User: What surface does this antibody Fv cover on the DUF1508 domain-containing protein from Haloarcula?

Target: MDARDEPTARLGRRLETALEGALADSVSWTVTTDGPVIARLPDREFAFERADSPNGHRWTVVLRADGSVVSKFGQFETIDDVVETVESLVHSDVRYTVCCDG

Starting binder: VH: EVQLLESGGGLVQPGGSLRLSCAASGFTISSNFMSWVRQAPGKGLEWVSSISPLRARTYYADSVKGRFTISRDNSKNTLYLQMNSLRAEDTAVYYCARILVNFGGAAFFLDVWGQGTTVTVSS VL: QAVLTQPASLSASPGASASLTCTLRSGISVGEYNIYWYQQKPGSPPQYLLRYLSDSNKQQGSGVPSRFSGSKDASANAGILLISGLQSEDEADYYCMIFDNFAAVFGGGTKLTVL

Expert: It covers a partly acidic helix and nearby strands and loops bearing hydrophobic side chains. Every structure and outcome here is a computed prediction, not a laboratory measurement. H: and L: mark the binder's heavy and light chains, target residues have no prefix, and numbering is sequential along each chain.

User: H:F108, in CDR-H3, rests against F73 and L89. Would H:F108→I likely compromise the binder's hold?

Expert: Unlikely; the predicted hold tightens, and the mutation is kept. Isoleucine retains F73, while the light chain gains hydrogen bonds to S71 and K72. Less bulk may let that chain settle closer.

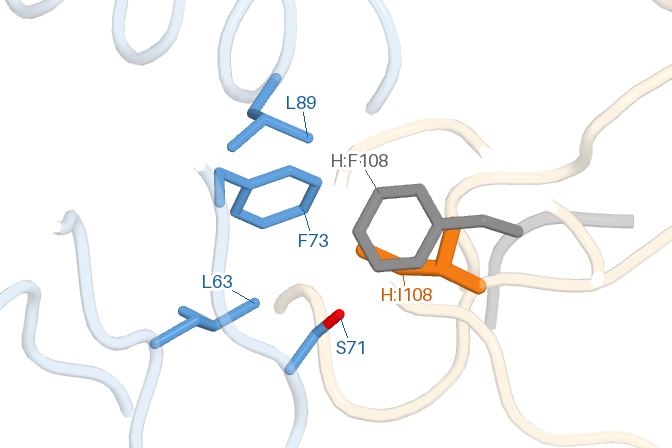
H:F108→I near F73 and L89, with the old side chain gray, the new orange and target residues blue. Here and below, any dashes link polar atoms that lie close in one sampled model; some don't hold up in repeat predictions, and the text doesn't count them.

User: H:R55, in CDR-H2, lies against E84. How would affinity compare with H:R55→T?

Expert: Predicted affinity is lower. Threonine only grazes E84, probably lacking the reach and positive charge that suit this acidic helix.

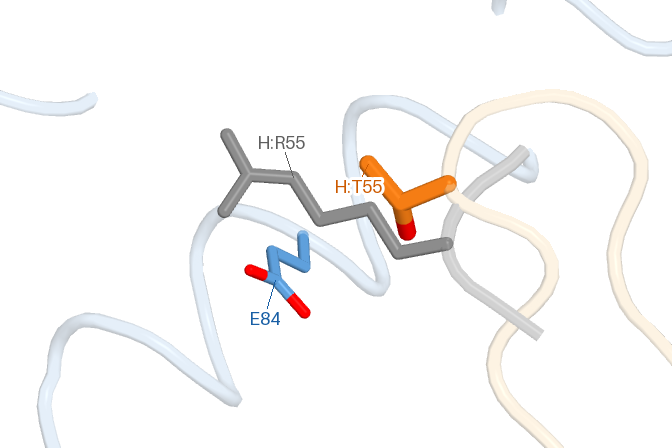
H:R55→T beside E84.

User: L:F102, in CDR-L3, contacts F73, F76 and T85. Which binds more tightly, L:F102→R or the best design so far?

Expert: The best design so far, by a large predicted margin. The variant cannot be placed reliably, perhaps because a charge suits this aromatic patch poorly.

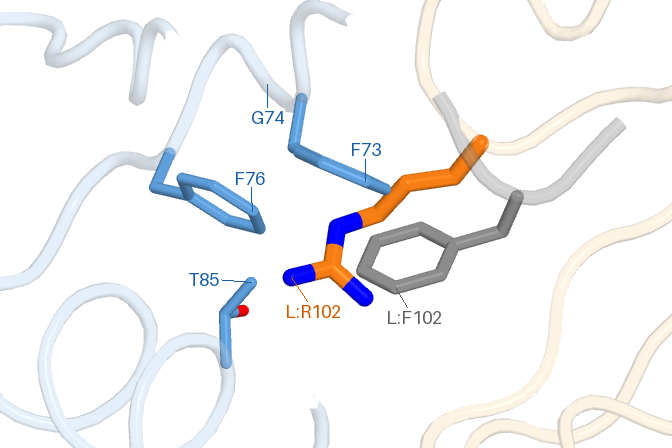
L:F102→R overlaid on the earlier pose, near F73, F76 and T85.

User: H:G105 just brushes R44. Would H:G105→S weaken the hold?

Expert: Unlikely; the modelled hold stays about the same, and glycine remains. Serine finds no lasting contact, suggesting that it is tolerated but adds little, although H:F103 gains contacts with F46 and D93.

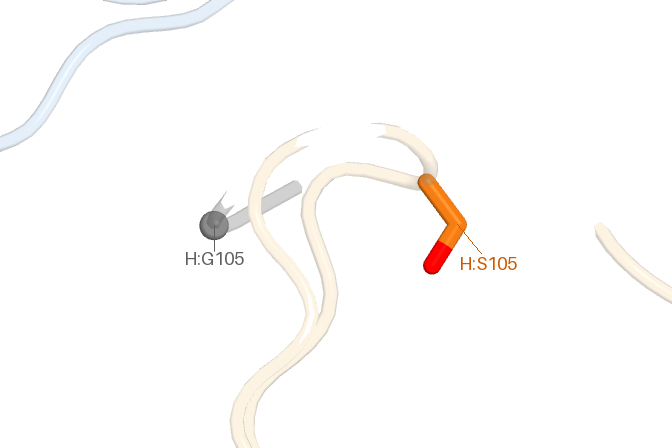
H:G105→S, with the old binder overlaid on the new pose.

User: H:L54 leans on H91, and L:F102 on the aromatic patch. Imagine H:L54→S + L:F102→W. How would affinity compare?

Expert: It is predicted to be far lower, with no dependable pose. Serine may give up packing and tryptophan may crowd the patch, but their effects cannot be separated.

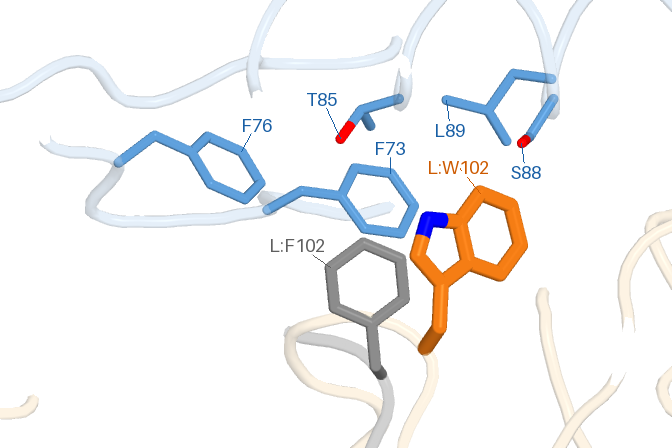
L:F102→W near F73, F76 and T85.

User: H:N102 grazes D93, while L:N101 hydrogen-bonds to the backbones of K72 and G74. Which binds more tightly, H:N102→D + L:N101→P or the best design so far?

Expert: The predictions strongly favor the best design so far and leave the variant's placement uncertain. Proline cannot donate hydrogen bonds, and aspartate may repel D93; either could be responsible.

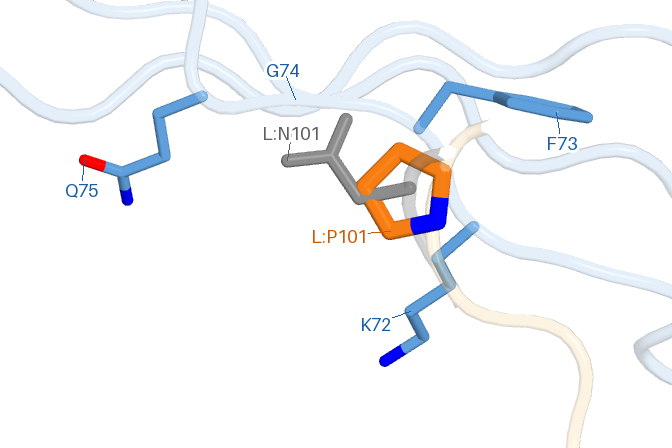
L:N101→P beside K72, F73 and G74.

User: H:F33, in CDR-H1, covers S88, L89 and S92, and L:N34 skims V70. Would H:F33→L + L:N34→D compromise the hold?

Expert: Yes, the prediction is for a severe loss. No clear binding arrangement emerges. Reduced helix packing or a charge beside nonpolar V70 could each contribute.

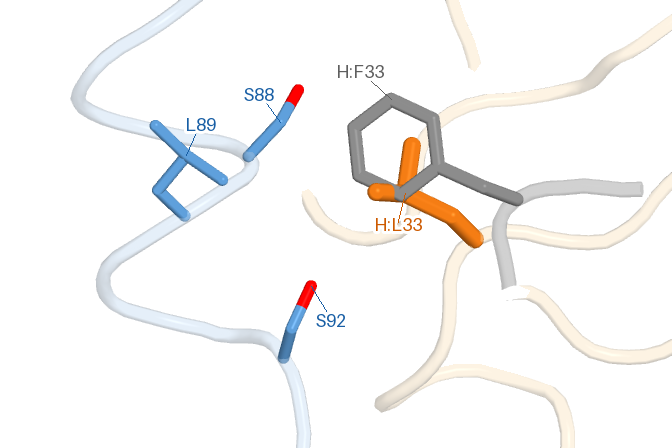
H:F33→L near S88, L89 and S92.

User: In the best design so far, H:N102 lightly touches D93, and H:F103 only brushes R44 and D93. How would H:N102→S + H:F103→L compare?

Expert: Predicted affinity is higher, and both mutations carry forward. Serine still grazes D93. Leucine nestles among F46, L63, V90 and Y96, with backbone hydrogen bonds to R44 and D93. It may fit this hydrophobic pocket more readily, though neither mutation is tested alone.

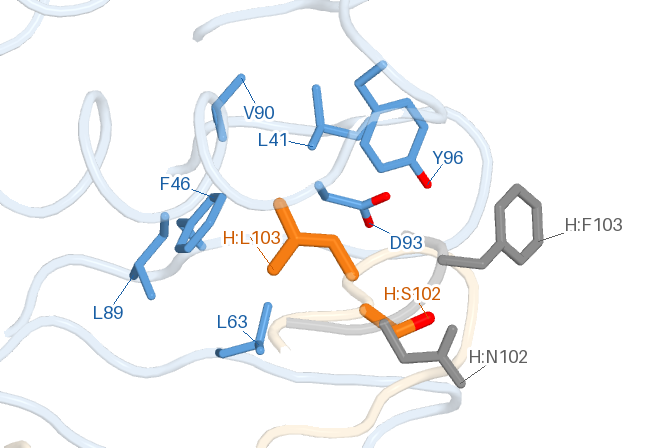
H:N102→S + H:F103→L near F46, L63, V90, D93 and Y96.

User: H:G104 makes backbone hydrogen bonds to R44, D93 and Y96, and L:N101 holds K72, F73 and G74. Which binds more tightly, H:G104→Q + L:N101→Y or the best design so far?

Expert: The best design so far, by a wide computed margin. The binder shifts, with glutamine bonding to R95 and tyrosine meeting F76. These contacts probably fail to repay the hydrogen bonds lost at both positions.

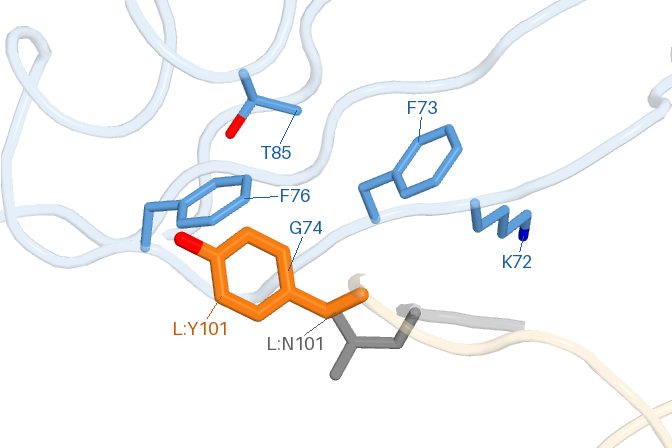
L:N101→Y near K72, G74 and F76.

User: H:P53 sits against S88. Would H:P53→Y loosen the hold?

Expert: Yes, the modelled hold is far weaker. Tyrosine keeps S88 and hydrogen-bonds to S92, but the pose moves: H:F33 loses L89 and S92, and H:L54 loses H91. The large ring seems to displace its neighbours.

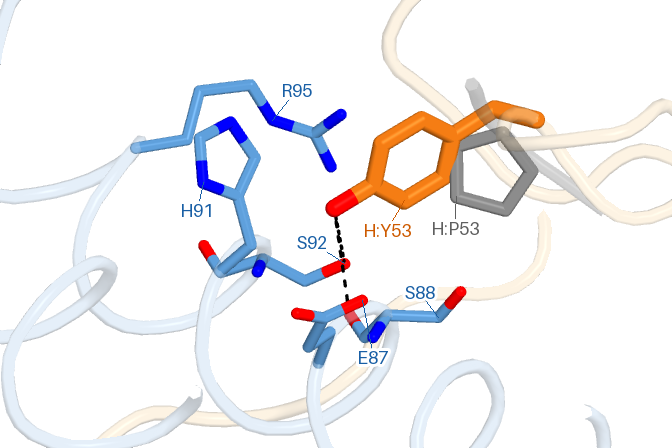
H:P53→Y near S88, H91 and S92.

User: H:L54 contacts E87 and H91. What happens to affinity with H:L54→R?

Expert: It is expected to fall sharply. Arginine keeps H91 but forms no salt bridge with E87, and H:G104 loses bonds to R44 and D93. Compact nonpolar packing appears to suit this spot, despite the nearby acid.

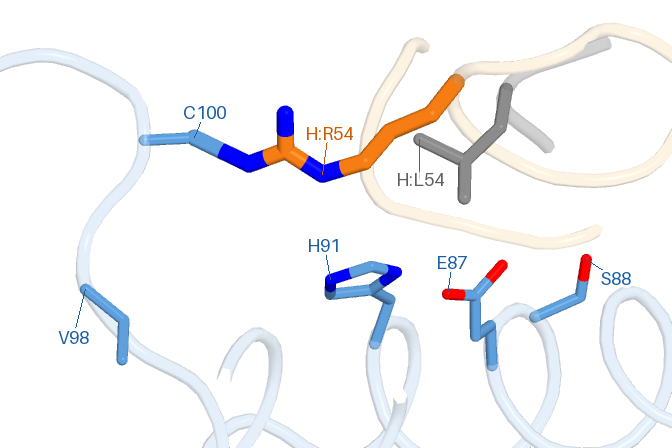
H:L54→R beside E87 and H91.

User: H:G104 bonds to R44, D93 and Y96 through its backbone. Which binds more tightly, H:G104→S or the best design so far?

Expert: The variant, in the predictions, so serine is kept. It hydrogen-bonds to the Y96 backbone and lies against Y96 and T97. The pose shifts: H:S31 and H:N32 gain bonds to D93, while H:V101 leaves L89 and S92, and H:L103 loses its R44 bond. A small hydroxyl side chain may stabilize this different arrangement.

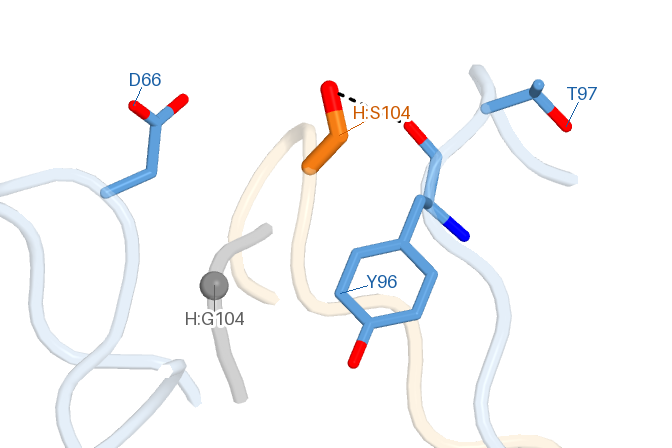
H:G104→S near Y96 and T97.

User: H:A107 scarcely reaches V70. Would H:A107→I compromise the hold?

Expert: Yes, the predicted loss is large. Isoleucine finds no stable partner, the binder moves, and H:S31 and H:N32 release D93. The branched side chain may disturb the shape of CDR-H3.

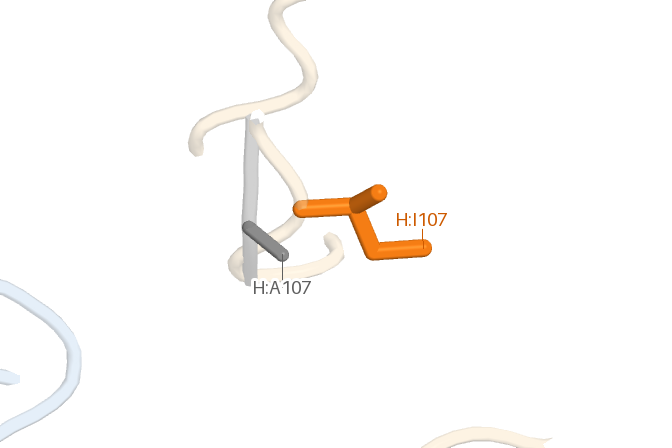
H:A107→I, with the old binder overlaid on the new pose.

User: H:F33 still covers S88, L89 and S92. How would affinity compare with H:F33→D?

Expert: Computed affinity is far lower, and no trustworthy pose emerges. A short, charged side chain is probably a poor replacement for a ring against L89.

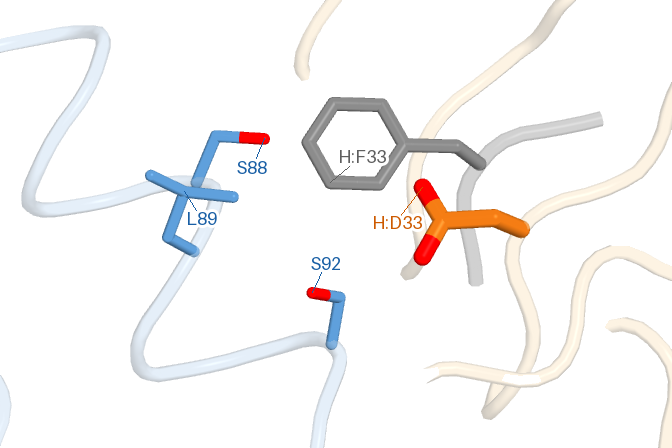
H:F33→D near S88, L89 and S92.

User: H:P53 now touches S88 and S92. Which binds more tightly, H:P53→H or the best design so far?

Expert: The best design so far is predicted to bind much more tightly. The variant has no settled placement. As with tyrosine, an aromatic ring may be too bulky this close to the helix.

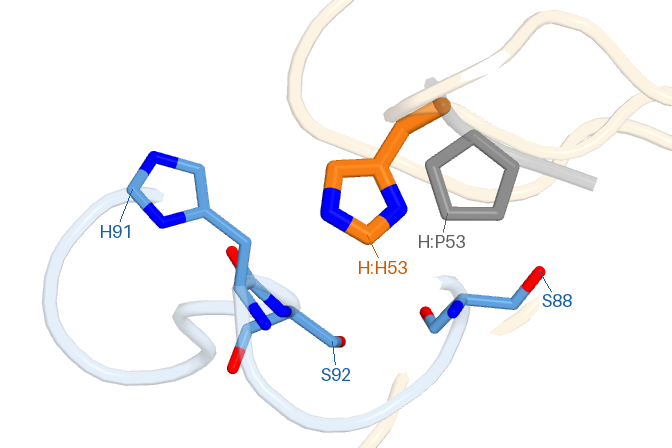
H:P53→H near S88, H91 and S92.

User: Would H:F33→L alone, at the contact with S88, L89 and S92, weaken the hold?

Expert: Yes, the modelled hold weakens greatly. Leucine merely grazes S92 and the pose shifts. Hydrophobicity alone seems insufficient; the broad, flat ring probably matters.

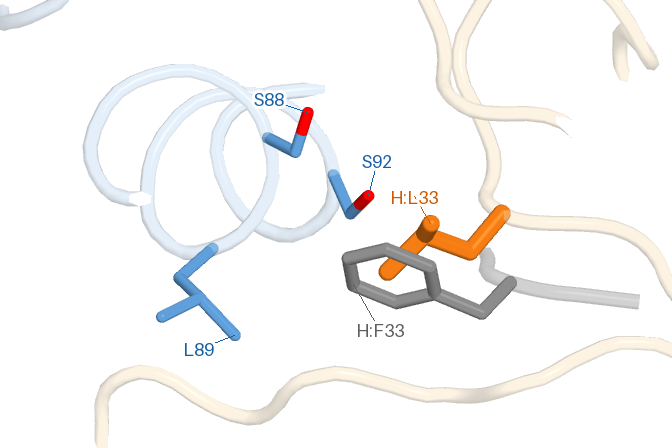
H:F33→L beside S88, L89 and S92.

User: H:L103 contacts D43, R44, A65, V94 and Y96 and pairs with the R95 backbone, while H:A106 meets S68 and V70. How would H:L103→F + H:A106→R compare?

Expert: Predicted affinity is far lower. Arginine forms a salt bridge with D66, but phenylalanine has no consistent contact, and the shifted binder loses the H:S31 and H:N32 bonds to D93. Added bulk at either position may unseat the loop.

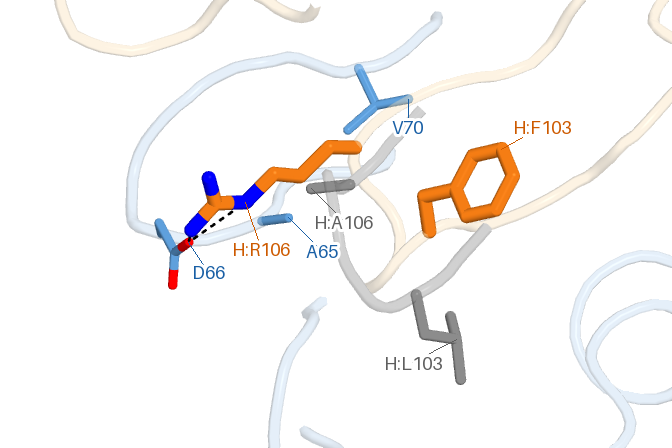
H:L103→F + H:A106→R near A65, D66 and V70.

User: Which design is best overall?

Expert: The one carrying H:F108→I + H:N102→S + H:F103→L + H:G104→S, all in CDR-H3. It is predicted to bind far better than the start, with a confidently modelled interface.

Its sequence: VH: EVQLLESGGGLVQPGGSLRLSCAASGFTISSNFMSWVRQAPGKGLEWVSSISPLRARTYYADSVKGRFTISRDNSKNTLYLQMNSLRAEDTAVYYCARILVSLSGAAIFLDVWGQGTTVTVSS VL: QAVLTQPASLSASPGASASLTCTLRSGISVGEYNIYWYQQKPGSPPQYLLRYLSDSNKQQGSGVPSRFSGSKDASANAGILLISGLQSEDEADYYCMIFDNFAAVFGGGTKLTVL

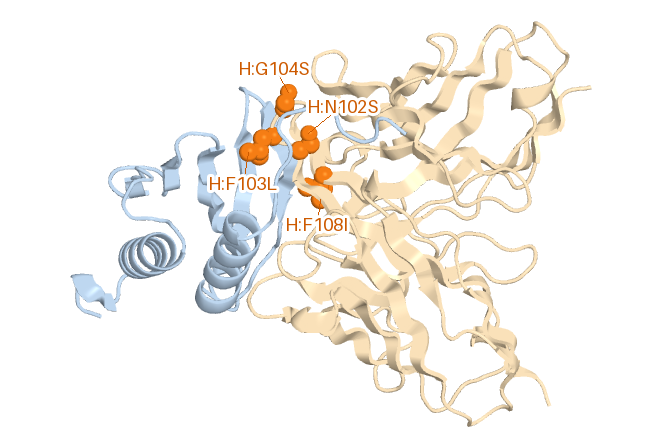
The final complex, with the target pale blue, the binder pale orange and the changed side chains as orange spheres.

User: What does this target want from a binder?

Expert: Along the helix, the predictions favor an aromatic ring at H:F33, compact H:P53 and nonpolar H:L54, with long, positive H:R55 and H:R57 meeting D81, E84 and E87. Around F73 and G74, they favor phenylalanine at L:F102 and a hydrogen-bonding amide at L:N101.

In CDR-H3 they prefer modest side chains: aliphatic H:L103 and H:I108, small polar H:S104, and alanines at H:A106 and H:A107. This loop follows the target from V94 to T97, with H:V101 and H:L103 bonding to the R95 backbone, while CDR-H1 holds D93.

They disfavor extra bulk at H:P53 or H:A107, shortening H:R55, and charge at H:F33, H:L54 or L:F102. A new hydrogen bond or salt bridge does not by itself improve predicted binding when the surrounding contacts give way.